Designing a minibinder against a Sel1 repeat protein

The target is a Sel1 domain protein repeat-containing protein from Sediminispirochaeta, possibly a single domain of it.

Target sequence: MLPREGFLKIGKTGNRPLSSSDRAALIRKGNEQYNSGNVELAKRIFITTGYSDGLIRVGDRCIENGDPLEALRLYWLASAPGKVDALLEQTASVIRRWLSEGE

Starting binder: SFAERLRSLRRRLEEVAGDEAFRFMAEVMLDMVDLAEEMLADEDMDEEYKERSVERFIEALEEAVEAMERRRERRRR

Co-folded model of the target and the binder:
Amino acid sequence: MLPREGFLKIGKTGNRPLSSSDRAALIRKGNEQYNSGNVELAKRIFITTGYSDGLIRVGDRCIENGDPLEALRLYWLASAPGKVDALLEQTASVIRRWLSEGE
Amino acid sequence: SFAERLRSLRRRLEEVAGDEAFRFMAEVMLDMVDLAEEMLADEDMDEEYKERSVERFIEALEEAVEAMERRRERRRR
């Protein structure tokens, strides 16, 4: 299930895009929340605003926490094809190794 | 179409997931199918980037599913 609701989801609350100043303010808040350890709220803000650097940052943290699928999603949302490709290849490599070790 | 390929992958993975030896990996791959479906449904992403990404996911999944199906068939003999 994709995230269903958040006060920061643009598409769910209507068709009003954020102004550039509103987007910048949200990004600043997202960075503050991330630095405070509120990573889940920061992630939602970065998804809503499309803030690529923030999305990559949270994705990197997902890797460290053992959640490569969420990292893959966040890297894709960040339009970071190099990171998406690298992680997809790494995942495929794990699957191939599993199949060979399982005989 | 991508949608047809994803539906086929889901059905094949659900069948493989019924085999305990492959259930864990098949469920991980089903999560990847879910992600590819999310990518395909995204209306804001650049269309060329979206299509390239979804195709790469589908190709990786199809290769892995074929390998799992072939291995499962050999184990059943």
């Amino acid at each position: 299930m994709l995230p269903r609701e958040g006060f920061l989801k643009i598409g769910k609350t209507g068709n009003r895009p954020l102004s550039s100043s509103d987007r910048a303010a949200l990004i600043r808040k997202g960075n503050e929340q991330y630095n405070s350890g509120n990573v889940e709220l920061a992630k939602r803000i970065f998804i809503t605003t499309g803030y690529s650097d923030g999305l990559i940052r949270v994705g990197d943290r997902c890797i460290e926490n053992g959640d490569p699928l969420e990292a893959l999603r966040l890297y894709w949302l960040a339009s970071a094809p190099g990171k998406v490709d690298a992680l997809l290849e790494q995942t495929a490599s794990v699957i191939r190794r599993w199949l060979s070790e399982g005989e | 179409s991508f949608a047809e390929r994803l539906r086929s992958l889901r059905r094949r993975l659900e069948e493989v997931a019924g085999d305990e030896a492959f259930r864990f990996m098949a469920e991980v791959m089903l999560d990847m199918v879910d992600l590819a479906e999310e990518m395909l449904a995204d209306e804001d992403m650049d269309e060329e980037y979206k299509e390239r990404s979804v195709e790469r996911f589908i190709e990786a999944l199809e290769e892995a599913v074929e390998a799992m199906e072939r291995r499962r068939e050999r184990r059943r003999r």

All structures and binding effects here are computed, and none is measured.

Predict how D31M+Y49F+R56N affects target engagement, with the starting binder as the reference. Prediction: probably much weaker engagement. The mutant has no reliable pose. Its replacements remove the binder's Tyr49 hydroxyl, at a position that hydrogen bonds to the target's Trp76 backbone, and the Arg56 charge that pairs with the target's Asp85.

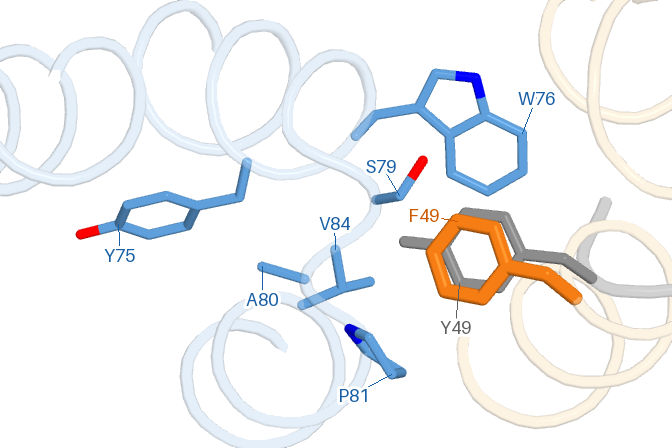
Y49F near the target's Trp76 and Ser79, with the old side chain gray, the new one orange and target residues blue. Here and below, any dashes link polar atoms that lie close in one sampled model; only those that persist from model to model count as bonds in the text.

How does predicted affinity change with A21S+E38I+R56A? Prediction: it falls sharply. The model cannot place this mutant with confidence. The binder's Glu38 and Arg56 form salt bridges with the target's Arg73 and Asp85, which neither isoleucine nor alanine can do.

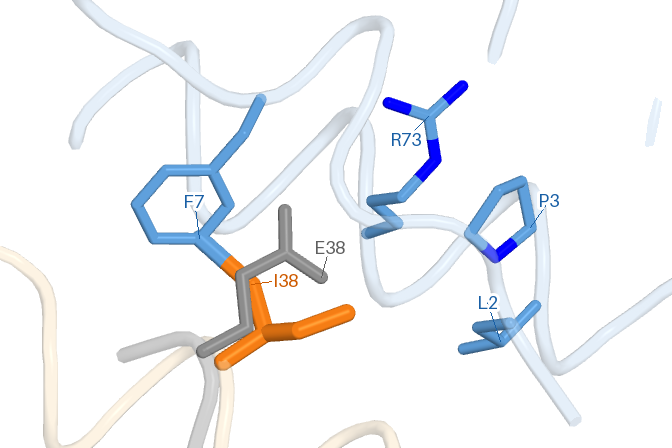
E38I beside the target's Phe7 and Arg73.

Is binding better after M45A+Y49F+R56A? Prediction: no, it is worse. The pose shifts, and the binder's Ala45 keeps the target's Trp76 but loses Leu77. Phe49 packs on the target's Trp76, Pro81 and Val84 without the backbone hydrogen bond. The binder's Arg52 takes over the Asp85 salt bridge, which apparently does not compensate.

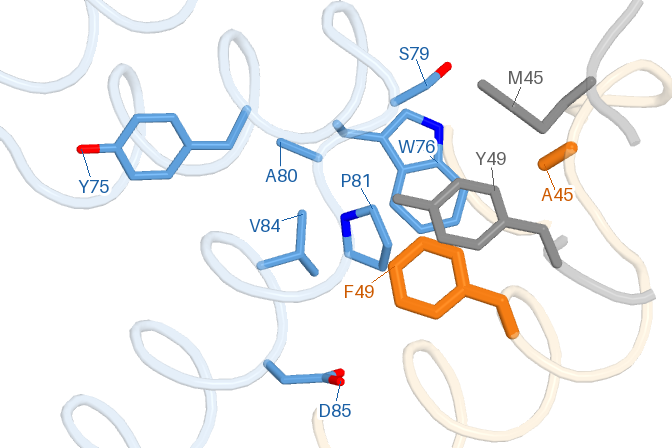
Y49F and M45A around the target's Trp76, Pro81 and Val84.

Could M32L+M45I+R56N boost the binder's hold? Prediction: no, it likely reduces binding greatly. No dependable pose emerges. Branched side chains replace flexible methionines that rest on the target's Thr91, Trp76 and Leu77, and the binder's Arg56 charge goes too, so the cause is unresolved.

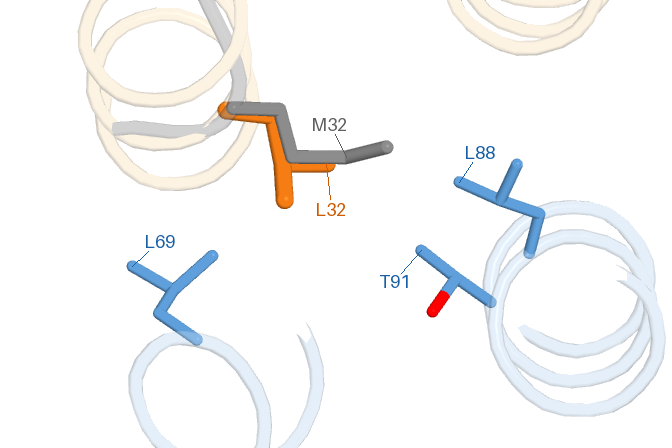
M32L near the target's Leu69, Leu88 and Thr91.

Does E38L+M45L+R71T reduce binding? Prediction: yes, heavily. The mutant's placement is uncertain. Leucine cannot pair with the target's Arg73, and threonine is probably too short to reach the target's Leu99 backbone, where Arg71 of the binder's third helix hydrogen bonds.

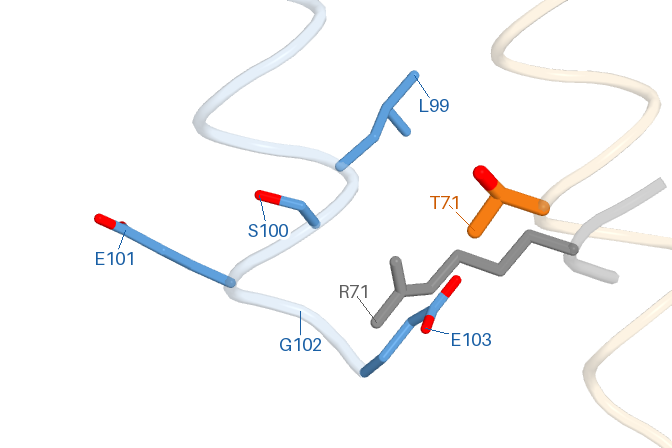
R71T near the target's Leu99 and Gly102.

Predict the consequence of F22W+E38Y+M68V. Prediction: probably far weaker engagement. In a shifted pose, the binder's Tyr38 trades the salt bridge to the target's Arg73 for packing on Trp76 and Leu77. Trp22 loses the target's Trp98, and the shorter Val68 only grazes its Leu99.

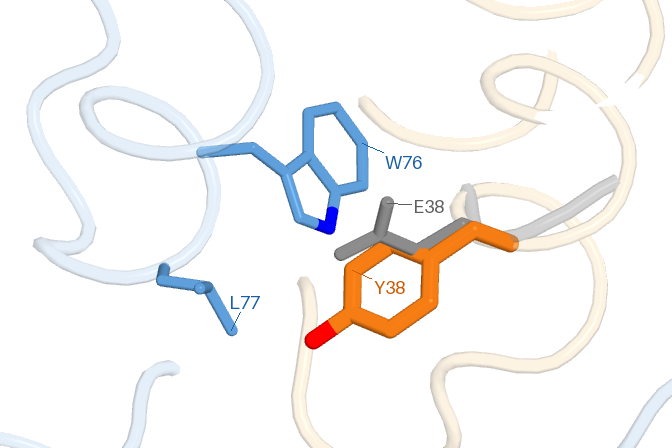
E38Y by the target's Trp76 and Leu77, with the old binder overlaid on the new pose.

What happens to predicted affinity with A21P+M25L+M45A? Prediction: it falls steeply. The binder shifts, its Leu25 exchanges the target's Ile95 for Leu99 while keeping Trp98, and its Tyr49 loses the backbone hydrogen bond. Proline may constrain the loop before the second helix, where the binder's Phe22 leaves Trp98, but its effect is not isolated.

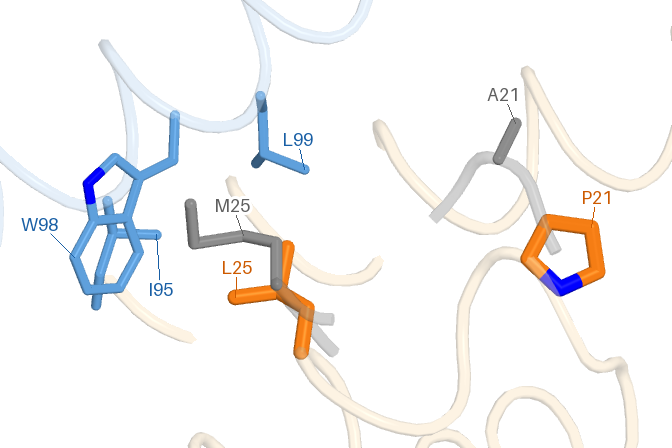
M25L and A21P near the target's Ile95, Trp98 and Leu99.

Is binding better after M25Y+E38P+R71N? Prediction: no, it is far worse. There is no trustworthy pose to inspect. Proline removes the partner of the target's Arg73 and may distort the binder's second helix, while asparagine lacks the reach of Arg71.

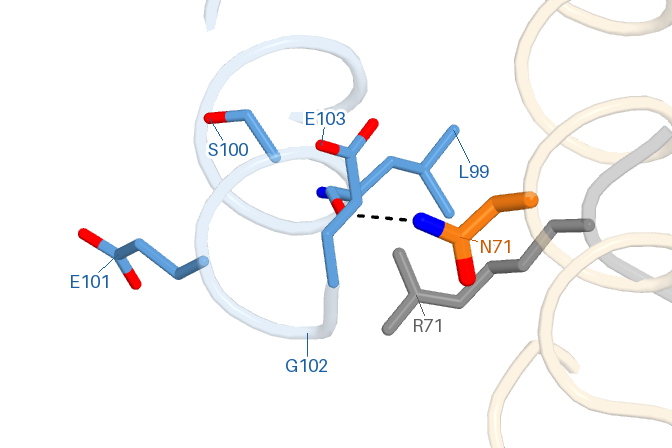
R71N near the target's Leu99 and Gly102.

Could M32R+M39K+Y49W strengthen the interaction? Prediction: no, it likely weakens it severely. The model settles on no convincing arrangement. Positive charges replace binder methionines that lie against the target's Thr91 and Trp76, and burying them would be costly. Tryptophan also adds bulk beside Trp76.

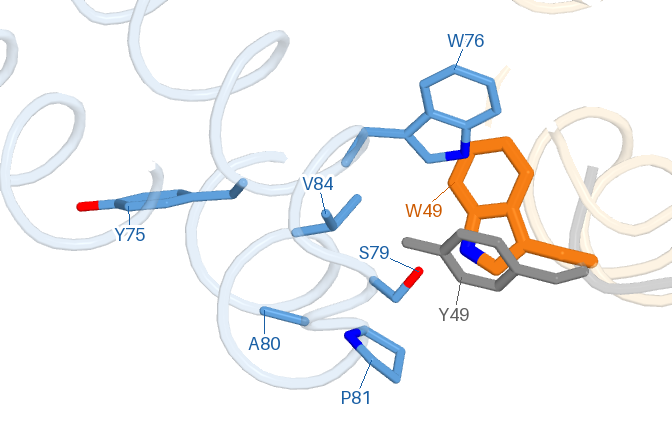
Y49W near the target's Trp76 and Ser79, with the mutant overlaid on the earlier pose.

Does M45A+A60I+A67T reduce binding? Prediction: no, it increases it. The pose shifts, and on the binder's third helix Ile60 packs against the target's Leu88 and Ala92, where alanine makes no lasting contact. Thr67 turns a glancing touch on the target's Leu99 into packing, while Ala45 keeps only Trp76. Because M45A also appears in poorer mutants, the added packing is the likelier explanation. This mutant becomes the reference.

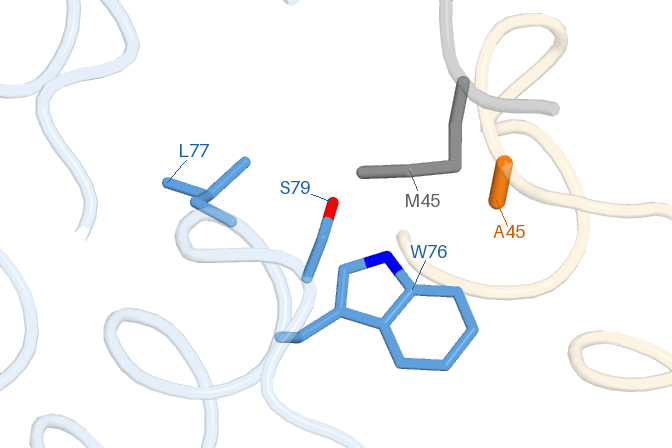
M45A beside the target's Trp76 and Leu77.

Predict the effect of F24W+D42M+R71H on engagement. Prediction: probably weaker engagement. The binder's Met42 packs on the target's Phe7, Trp76 and Leu77 but gives up a hydrogen bond to Trp76, and Trp24 loses the target's Trp98. His71 rests on the target's Glu103 without arginine's backbone hydrogen bonds to Leu99 and Gly102. The reference stays.

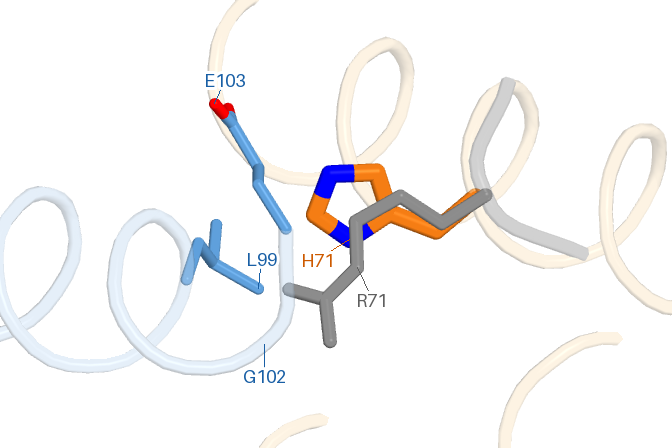
R71H near the target's Leu99, Gly102 and Glu103.

How does predicted affinity respond to M25L+M39S+S53F? Prediction: it falls a long way. The binder's Leu25 adds the target's Leu99, Ser39 still meets Trp76, and Phe53 extends to Val84 and Leu88. Yet the binder's Tyr49 loses its hydrogen bonds to the target's Pro81 backbone and Asp85, so the large ring may crowd this patch.

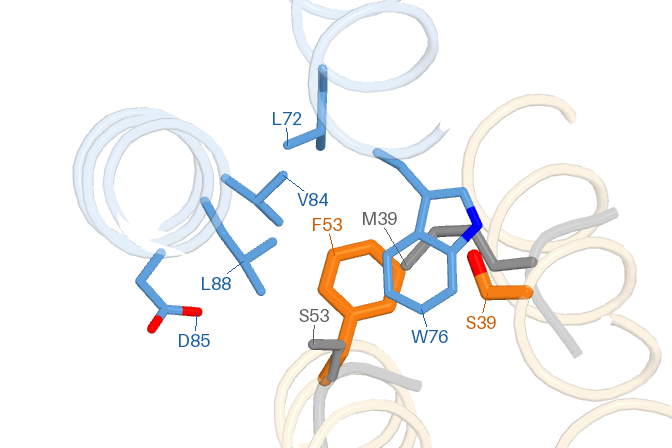
S53F and M39S around the target's Trp76, Val84 and Leu88.

Is binding better after S53M+F57W+I60L? Prediction: no, it is much worse. The binder's Met53 reaches the target's Asp85 and Leu88, Trp57 keeps Leu72 and Leu88, and Leu60 moves off Leu88 toward Ile95 and Arg96. The contacts show no clear cause, though enlarging neighbours on one helix face may spoil the fit.

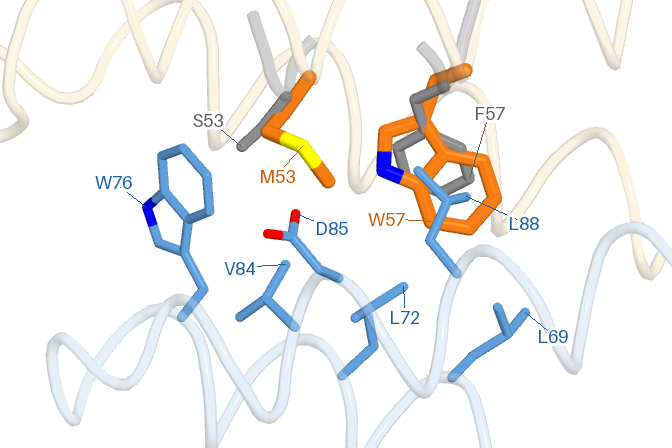
S53M and F57W near the target's Leu72, Trp76 and Leu88.

Could M32L+E38D+D44E boost binding? Prediction: no, it likely cuts it substantially. The binder's Asp38 keeps the salt bridge to the target's Arg73, and Glu44 gains one to its Lys12. However, Leu32 only brushes the target's Leu69, Thr91 and Ile95, and the binder's Ile60 loses Leu88. An extra charge pair seems a poor substitute for nonpolar packing.

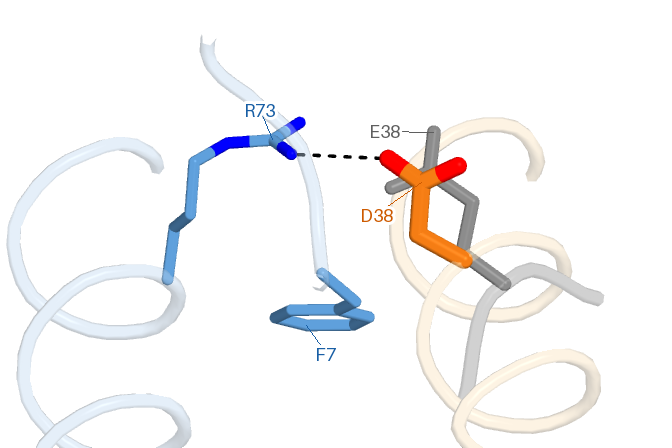
E38D beside the target's Phe7 and Arg73.

Does D44E+Y49R+I60K reduce binding? Prediction: yes, by a wide margin. This time the binder's Glu44 finds no steady partner, and Arg49 keeps the target's Trp76 but leaves Pro81 and Val84. Lys60 pairs with the target's Glu89 but abandons Leu88 and sits near the like charge of Arg96, which loses its salt bridge to the binder's Glu63.

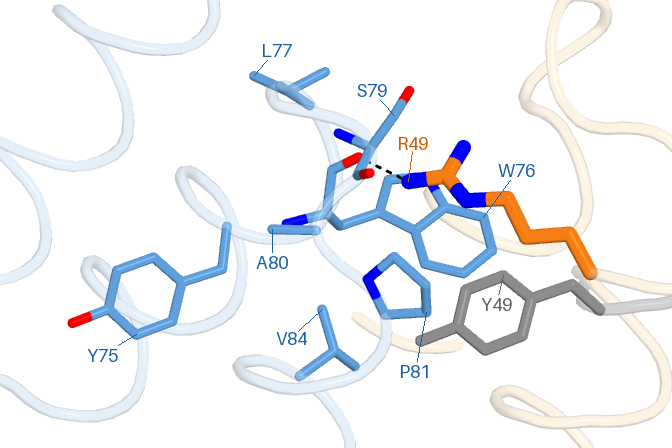
Y49R near the target's Trp76, Ser79 and Pro81.

Predict how M25I+M32F+K50F changes engagement. Prediction: probably much weaker engagement. The binder's Ile25 adds the target's Leu99, Phe32 trades Ile95 for Leu72 and Thr91, and Phe50 lies on Trp76 and Ser79. Meanwhile the binder's Tyr49 and Ser53 stop packing on Trp76, suggesting that the new rings displace useful contacts.

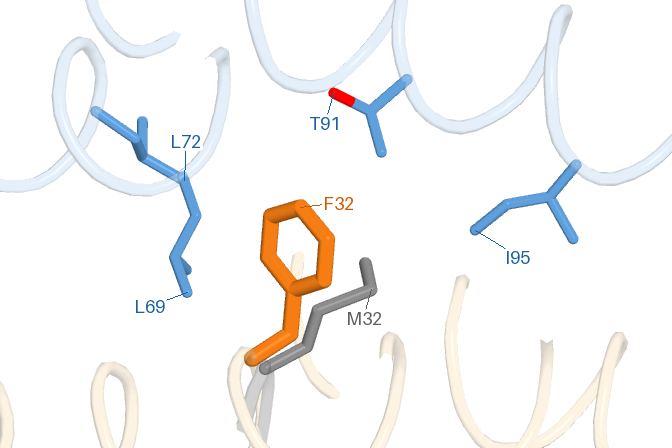
M32F among the target's Leu69, Leu72, Thr91 and Ile95.

Describe the change in predicted affinity with M25L+D42N+E66D. Prediction: it rises. On the binder's second helix, Leu25 covers the target's Ile95, Trp98 and Leu99, where methionine meets only Trp98. Asn42 packs on the target's Trp76 instead of hydrogen bonding, the binder's Tyr49 regains its bond to the Trp76 backbone, and Asp66 makes no steady contact. Leucine suits this nonpolar patch, but it also occurs in poorer mutants, so the credit belongs to the combination. This mutant becomes the reference.

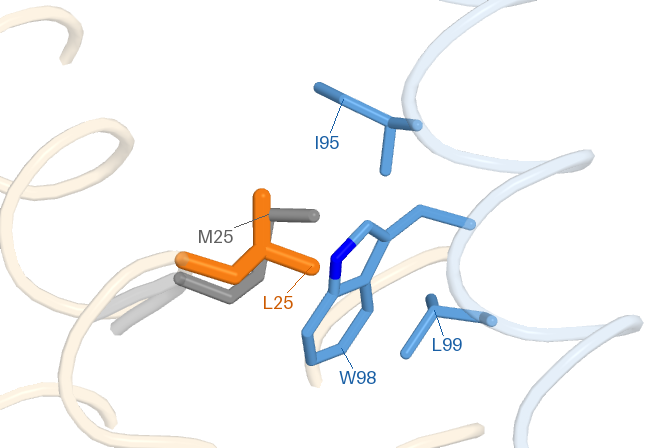
M25L against the target's Ile95, Trp98 and Leu99.

Is binding better after M32S+Y49V+I60Y? Prediction: no, it is far worse. No credible pose remains. Serine and valine shrink side chains that cover the target's Leu69, Thr91, Trp76 and Ser79, and tyrosine may be too bulky against its Leu88 and Ala92. The reference stays.

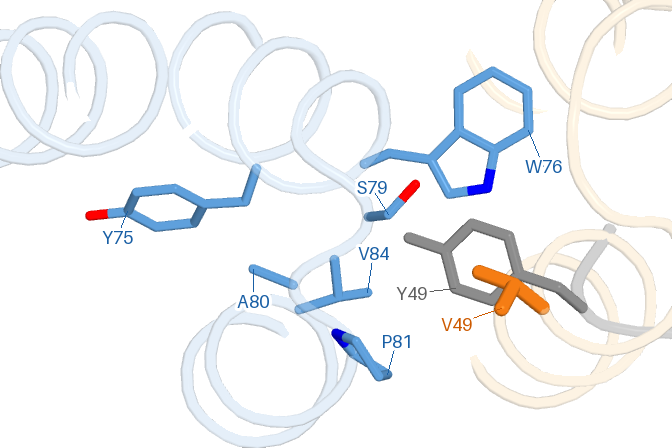
Y49V near the target's Trp76 and Ser79.

The best design carries M45A+A60I+A67T and M25L+D42N+E66D. It is predicted to bind far better than the starting binder, with a confidently modelled interface.

Final binder: SFAERLRSLRRRLEEVAGDEAFRFLAEVMLDMVDLAEEMLANEDADEEYKERSVERFIEILEEAVDTMERRRERRRR

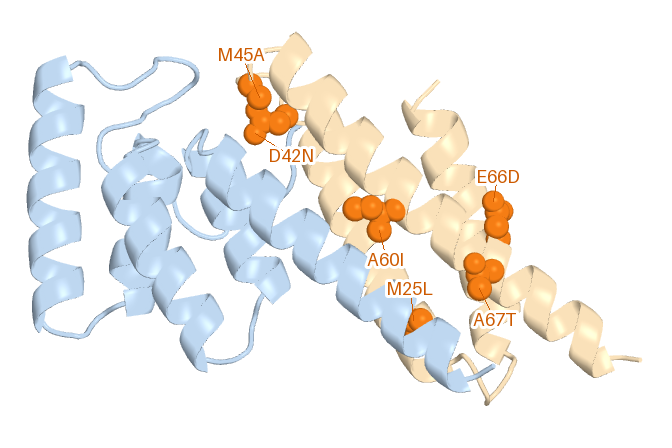
The final complex, with the target pale blue, the binder pale orange and side chains that differ from the start as orange spheres.

The predictions favor a binder whose second and third helices lay moderately sized nonpolar side chains along the target's helices. The binder's Leu25 covers the target's Ile95, Trp98 and Leu99, with Phe22, Thr67 and Met68 also meeting Leu99. Its Met32, Leu35, Phe57 and Ile60 cover the target's Leu69, Leu72, Leu88, Thr91 and Ala92. Around the target's Trp76, the favored binder has Met39, Asn42, Ala45 and Lys50, plus hydrogen bonds from Tyr49 and the small Ser53.

Charged side chains complete the modelled interface. The binder's Glu38, Arg56 and Glu63 pair with the target's Arg73, Glu89 and Arg96, respectively, and its long Arg71 reaches the backbone of the target's Leu99 and Gly102.

The predictions disfavor replacing the binder's Met32, Glu38, Tyr49, Arg56 or Arg71, enlarging Ser53, putting charges on nonpolar patches, and adding prolines or large rings at the interface. Because replacements always come in groups, these are tendencies and not verdicts on single residues.